# A minibinder meets a valine on a DUF3718 domain

Let's begin with a valine. It sits near the start of a helix in our target, a bacterial DUF3718 domain-containing protein, and the side chains of a 65-residue minibinder gather around it. Every structure and outcome here is computed, so our verdicts rest on predictions and not on measured affinities.

The target sequence: MKIQHAFAALTLGCLSLGATAAMSPDVENKLIAVCKTGLSDSQVQFLSTMKEHRINETRVFPRLVCNGETFYDFAVSNGSNRTAERIARYLPGKVTIKDLAMNHADEMLYVEFDK

The starting binder: PSPEELLKLYFSDAELRVLPADSEEYSFIVKKLAKEPDFINSDPMLEFIRIFREENAEEIARAAQ

Modelled complex:
């Protein structure tokens, strides 16, 4: 009946391991490159990165979390104000990580990297 | 050609006076062109030039005097 009853035979290997939302290394590297555009206020770097990696800004920017901050907040906190302004163009209003996590947790794109 | 010579092919003297030499933007462009001279013709570079001219039109006009 409960997952606990199947625990001894079936649940050990089937439910938790194959369903982990592990990001491919290639996708992770692309998203890290996107995050790193928040470290400088260069429009050329921003435009070049999005073109090179074929980033869909409308899908990526609202969902991207860089070292625990939304991509927008990451850019602002690093002083990249022109970059933050460009990011904001793709955001659907005032959406916090908390709001997204409550309704669309499996859609968030989390990356961690050394600056 | 040097990154500075490449920039002179695409930017007027007035425009180069508006694009400050010690900015993070200028620094990135110069470093990129040193490694990849053909980047000057890339879509990202051409889009930047368009945006730069639109956003800085008054400053460029003033620098042209």
């Amino acid at each position: 009946m409960k997952i606990q009853h199947a625990f001894a035979a079936l649940t050990l290997g089937c439910l938790s391991l194959g369903a982990t939302a592990a990001m491919s290394p290639d996708v992770e590297n692309k998203l890290i490159a996107v995050c790193k555009t928040g470290l400088s206020d260069s429009q050329v770097q921003f435009l070049s990165t999005m073109k090179e990696h074929r980033i869909n800004e409308t899908r990526v920017f609202p969902r991207l979390v860089c070292n625990g901050e939304t991509f927008y907040d990451f850019a602002v906190s690093n002083g990249s104000n022109r970059t933050a302004e460009r990011i904001a163009r793709y955001l659907p209003g005032k959406v916090t990580i908390k709001d997204l996590a409550m309704n669309h947790a499996d859609e968030m794109l989390y990356v961690e990297f050394d600056k | 050609p040097s990154p500075e010579e490449l920039l002179k092919l695409y930017f007027s003297d007035a425009e180069l006076r508006v694009l400050p030499a010690d900015s993070e933007e200028y620094s990135f462009i110069v470093k990129k062109l040193a490694k990849e001279p053909d980047f000057i013709n890339s879509d990202p570079m051409l889009e930047f030039i368009r945006i730069f001219r639109e956003e800085n039109a008054e400053e460029i006009a003033r620098a042209a005097q």

That valine is the target's V44. Around it lie the binder's E25, F28 and I29 from helix 3, F39 from helix 4 and F48 from helix 5. We compare each mutant with the parent, meaning the best design so far. Mutations always refer to the binder.

## F48W

The binder's F48 rests against target Q43 and V44. Make it a tryptophan, and we get what is expected to be a far weaker binder. No reliable bound structure emerges, perhaps because the double ring is too large for this spot.

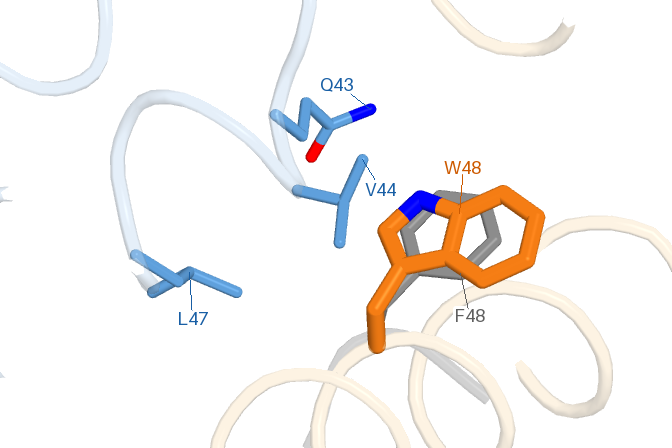
F48W beside target Q43, V44 and L47, with the old side chain gray, the new one orange and target residues blue. Each close-up shows one of several predicted models, with close polar atoms joined by dashes; the discussion ignores those that don't recur across predictions.

## I29Y

Now take binder I29, whose partner is target V44. Tyrosine here is strongly disfavored by the calculation, which cannot place the binder with confidence. A long aromatic side chain may not fit where a compact, branched one does.

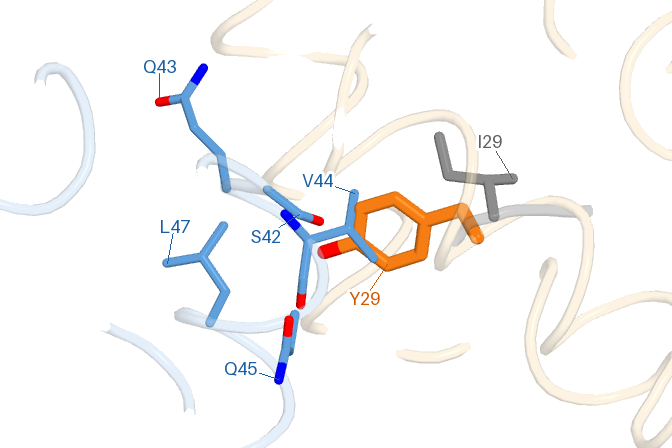
I29Y overlaid on the parent's pose, near target Q43, V44 and Q45.

## I29Y and E55Y

This mutant again replaces I29, next to target V44, and also E55, which only grazes target Q43. It is predicted to bind far more weakly, with no dependable pose. I29Y does that alone, so we learn little about position 55.

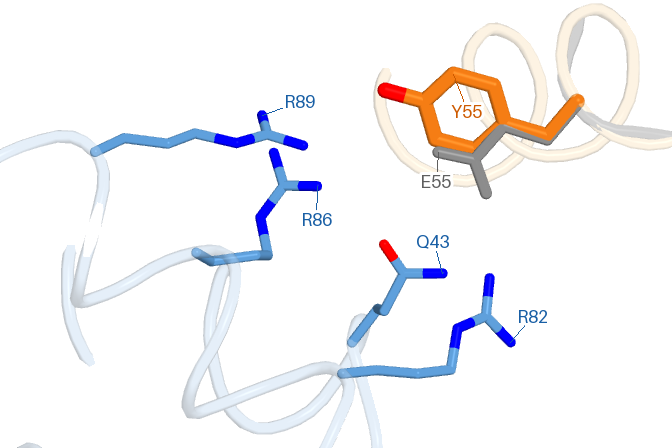
E55Y overlaid on the parent's pose, near target Q43, R86 and R89.

## I29V and F48W

Here I29 shrinks and F48 grows, both beside target V44. The pair is predicted to be very harmful, and the binding mode is uncertain. The smaller valine evidently does not rescue the tryptophan.

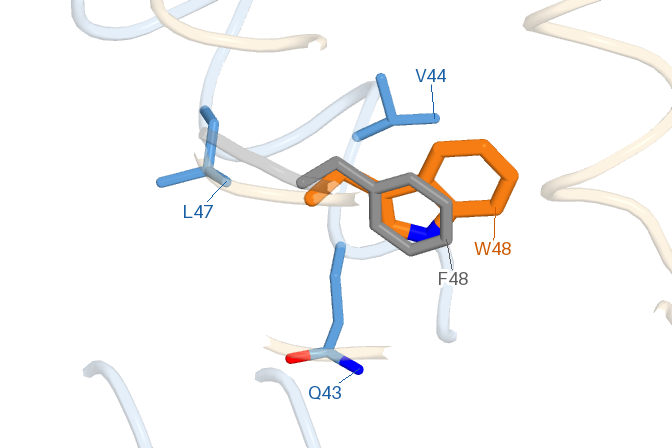
F48W with target Q43, V44 and L47.

## K31N

Binder K31, on helix 3, has no lasting contact with the target. With asparagine there, the design is predicted to bind more tightly, and it becomes our parent. N31 makes no lasting contact either. Elsewhere, binder M45 now meets target V44, while binder D43 stops packing against target K51. The effect may be indirect, and these shifts don't establish its cause.

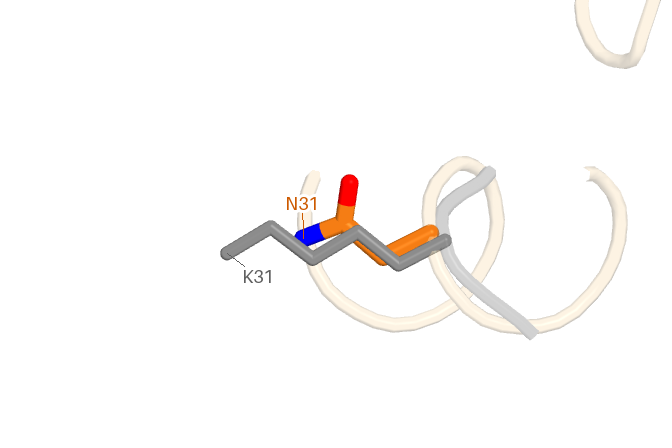
K31N, with no target residue close enough to draw.

## E25P and F28I

Look closely at binder E25. It hydrogen-bonds to target S42 and the backbone of Q43 and V44, and packs against those residues too. Binder F28 covers target S42, V44 and Q45. Replacing both is predicted to destabilize the complex severely, leaving no credible pose. Proline cannot supply those hydrogen bonds and isoleucine lacks the flat ring, so either could be responsible.

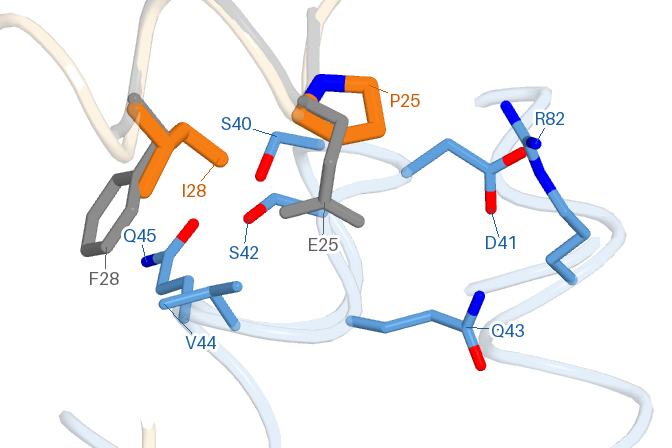
E25P and F28I overlaid on the parent's pose, near target S42, Q43, V44 and Q45.

## E47G, F48V and I51M

On helix 5, binder E47 touches target L47, F48 touches target Q43 and V44, and I51 touches target R86. The calculation strongly disfavors this mutant and finds no convincing complex. Glycine and valine remove packing surface, and glycine can loosen a helix, but we can't apportion the blame.

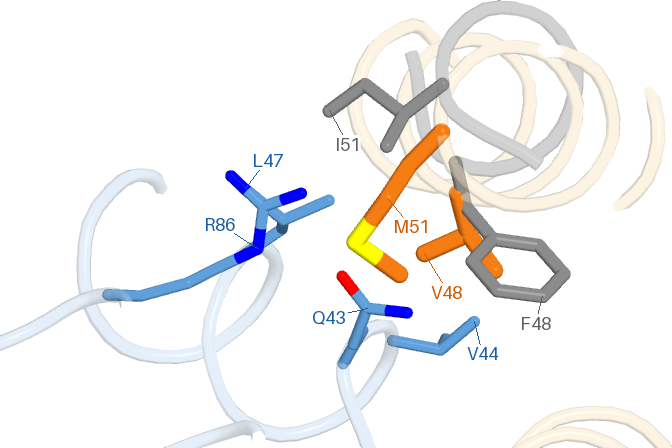
I51M and F48V overlaid on the parent's pose, near target Q43, V44, L47 and R86.

## E55D

In this parent, binder E55 forms salt bridges with target R86 and R89. Shortening it to aspartate is predicted to be harmless, though no improvement, so we keep the parent. D55 has no steady partner, and binder M45 slips off target V44. Those contacts appear dispensable.

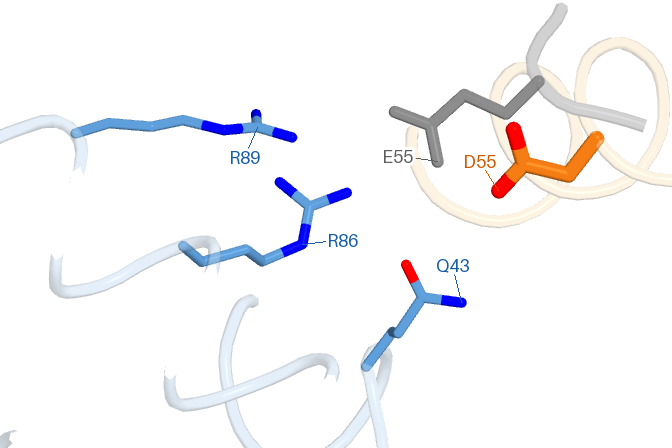
E55D with target Q43, R86 and R89.

## K8R, Y10Q and F28Y

K8 and Y10, on binder helix 1, have no steady target contact, while F28 lies over target S42, V44 and Q45. This mutant is expected to be a stronger binder, and all its mutations go forward. Y28 keeps a ring against target V44 and Q45, R8 and Q10 remain off the interface, and binder M45 loses touch with V44. Tyrosine plausibly suits this partly polar patch, but we can't credit it alone.

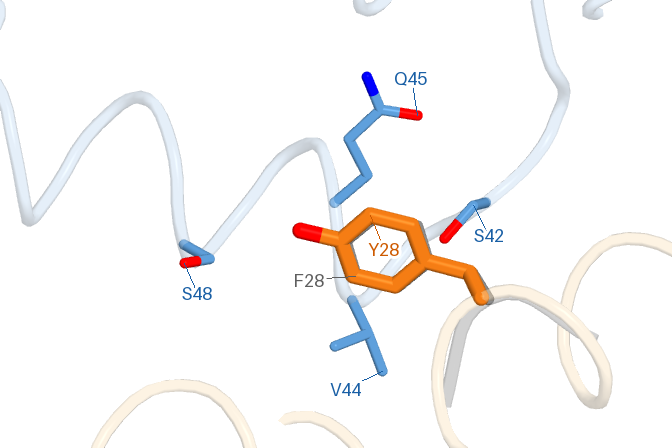
F28Y with target S42, V44, Q45 and S48.

## Y28F, F39W and E47Q

Binder Y28 contacts target V44 and Q45, F39 contacts target V44 and S48, and E47 contacts target L47. Changing them together is predicted to be very harmful. Target S48 now meets F28 and no longer position 39, while Q47 still touches target L47. Earlier parents carry F28, so the bulky tryptophan or the lost charge seems the likelier cause.

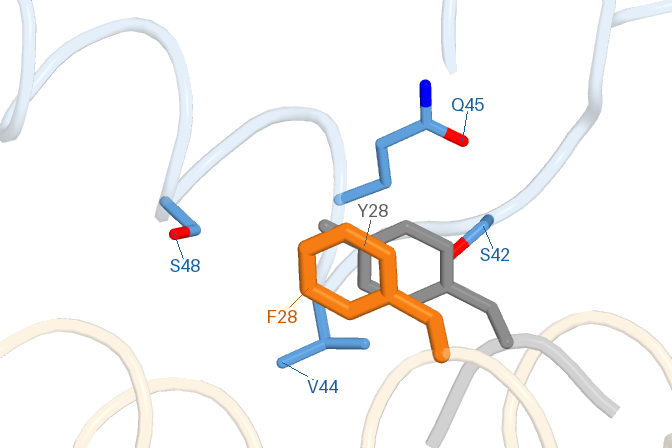
Y28F with target S42, V44, Q45 and S48.

## E24R, K32Y and F39L

Binder E24 just brushes target S40 and D41, K32 brushes target S48, and F39 sits on target V44 and S48. The mutant is predicted to bind more weakly. R24 reaches target S40 and Y32 settles on V44 and S48, but L39 loses steady contact. Binder E25 also stops packing on target V44, and F48 on target Q43. The new contacts apparently don't repay the losses.

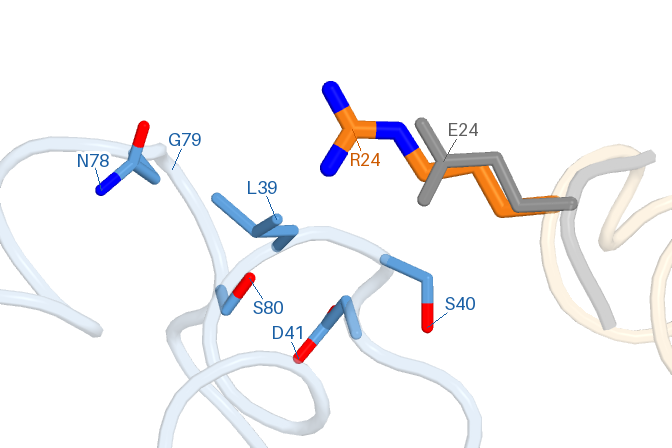
E24R with target S40, D41 and their neighbors.

## P44E and F48Y

The binder's P44 nestles against target L47, S48 and K51, and its F48 against target Q43 and V44. This pair is predicted to destabilize the complex greatly. Yet E44 still meets target L47 and S48 and makes a salt bridge to K51, and Y48 retains the old partners. The contacts don't explain the drop. Losing a rigid proline or burying a hydroxyl might.

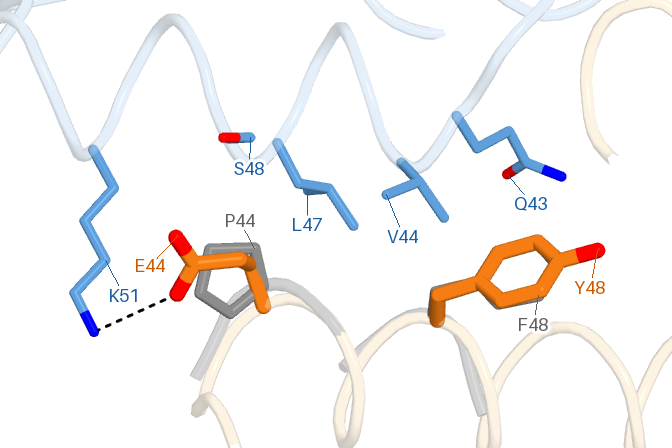
P44E and F48Y with target Q43, V44, L47, S48 and K51.

## Y28W and E55A

Binder Y28 lies on target V44 and Q45, and E55 now only skims target Q43. The mutant is expected to bind about as well as the parent, which stays. W28 extends to target S48, while A55 has no steady contact. Position 28 seems to have room for a larger ring.

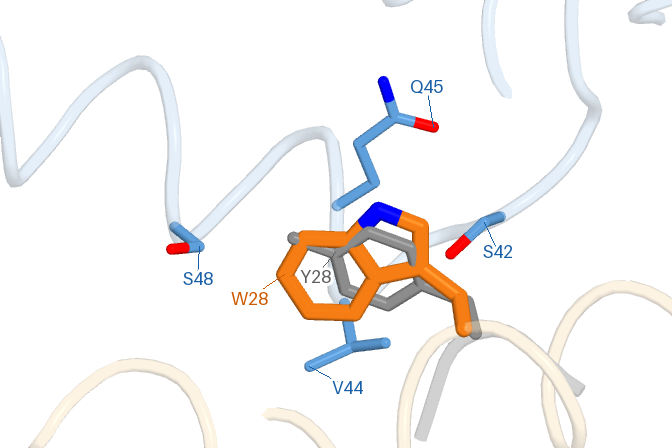
Y28W with target S42, V44, Q45 and S48.

## E24D

Binder E24 is in only faint contact with the target's loop at S40 and D41. Aspartate is predicted to make little difference, and we leave it behind. D24 packs against both residues and hydrogen-bonds to the D41 backbone. Added contacts, you see, need not improve a prediction.

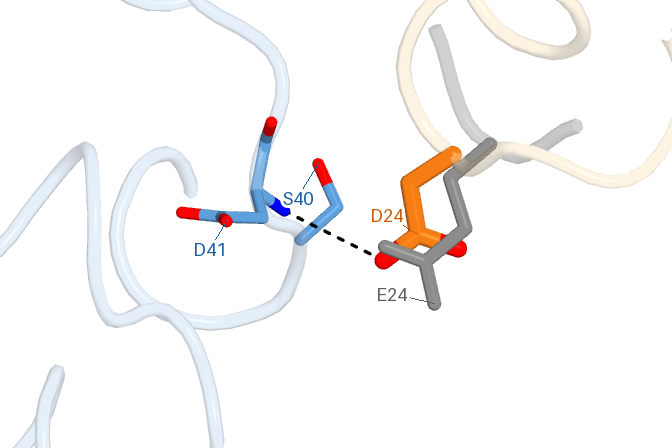
E24D with target S40 and D41.

## E25H

Back to binder E25 and its hydrogen bonds to target S42 and the Q43 and V44 backbone. With histidine, we expect a much weaker binder, and no trustworthy pose is found. Backbone NH groups are exposed at the start of a helix, and a carboxylate caps them well. A histidine ring probably cannot match it.

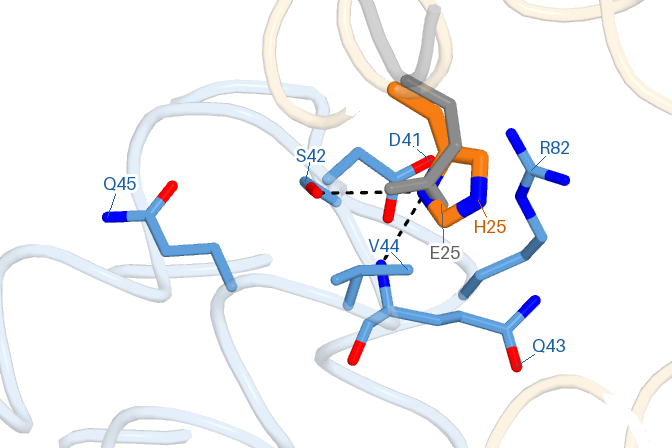
E25H with target S42, Q43, V44 and R82.

## E25K and K32R

This mutant reverses the charge at E25, the cap on the target's helix, and replaces K32, which grazes target S48. It is heavily disfavored by the calculation, with no clear docking. Lysine cannot accept hydrogen bonds from backbone NH groups, making it the likelier culprit, although K32R is untested alone.

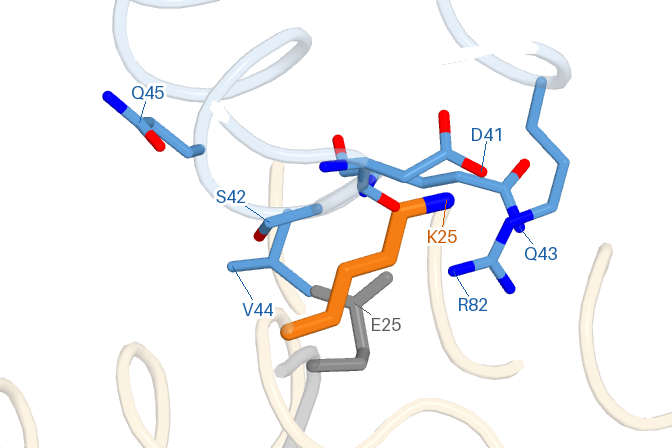
E25K overlaid on the parent's pose, near target S42, Q43, V44 and R82.

## E25Q, I29V and E47F

Here we change the capping E25, along with I29 beside target V44 and E47 beside target L47. Binding is predicted to be far weaker, and the pose is unresolved. Glutamine keeps glutamate's shape without its charge, which hints that the charge matters, but the other mutations cloud that reading.

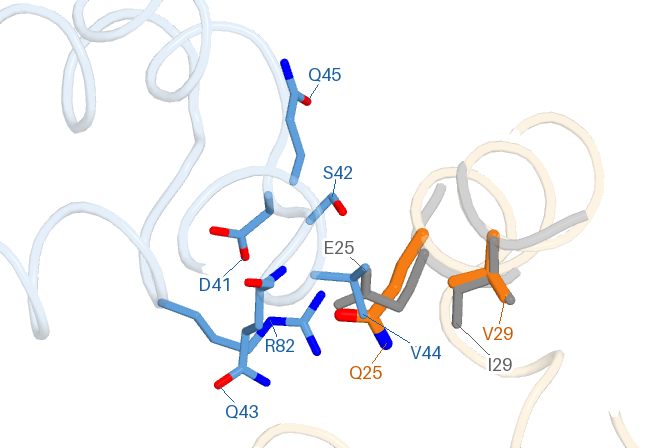
E25Q and I29V overlaid on the parent's pose, near target S42, Q43, V44 and Q45.

## K32E, P44S and E47S

Binder K32 brushes target S48, P44 touches target L47, S48 and K51, and E47 lies along target L47. These mutations are predicted to destabilize the complex badly. E32 has no steady partner, S44 keeps only target S48, and S47 hardly reaches target L47. Binder F39 also loses target S48. The small serines probably leave the target's leucine poorly covered.

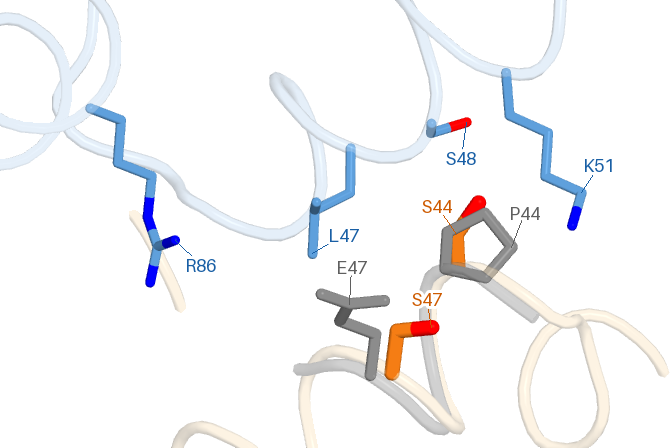
P44S and E47S with target L47, S48 and K51.

## P20K and V30A

Neither P20, on binder helix 2, nor V30, on helix 3, is in steady contact with the target. The pair is predicted to be helpful, and we carry it forward. Both new residues stay off the interface. Binder E24 now packs against target D41, although that brings like charges together. The contacts offer no clear explanation, and the binder's own fold may be adjusting.

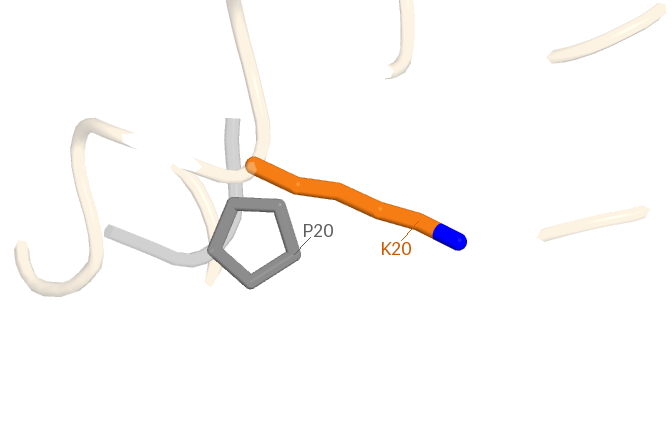
P20K, with no target residue close enough to draw.

## What this target wants

That mutant is our best design. It carries K8R, Y10Q, P20K, F28Y, V30A and K31N, has a confidently modelled interface, and is predicted to bind far more tightly than the starting binder.

Its sequence: PSPEELLRLQFSDAELRVLKADSEEYSYIANKLAKEPDFINSDPMLEFIRIFREENAEEIARAAQ

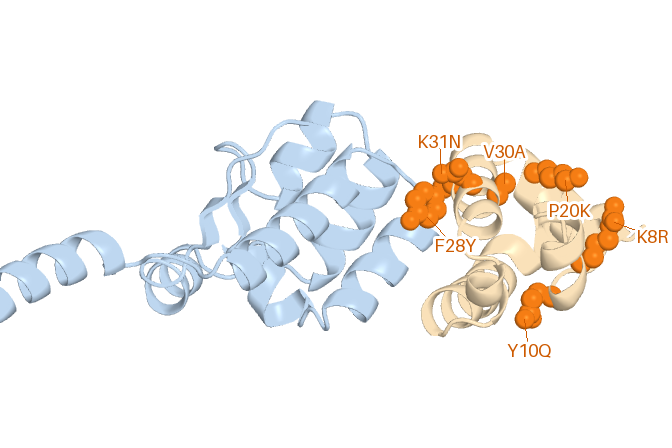
The final complex, with the target pale blue, the binder pale orange and side chains that differ from the start as orange spheres.

The predictions favor a glutamate at binder position 25, capping the target's helix at S42, Q43 and V44. Around target V44 they favor closely fitted hydrophobic side chains: I29, F39, F48 and an aromatic ring at 28, where phenylalanine, tyrosine and tryptophan all appear workable. Binder P44 and E47 cover target L47 and K51, though they are only tested alongside other mutations.

At the rim, the final model has salt bridges from binder E47 to target K51 and from binder D22 to target R82. Binder position 24 accepts either acidic residue, and 55 seems forgiving.

The calculations argue against replacing E25, putting larger rings at 29 or 48, or trimming the side chains over target L47. Every predicted gain involves mutations away from the interface, so the approach they favor is to preserve the fit around the valine and vary the scaffold behind it.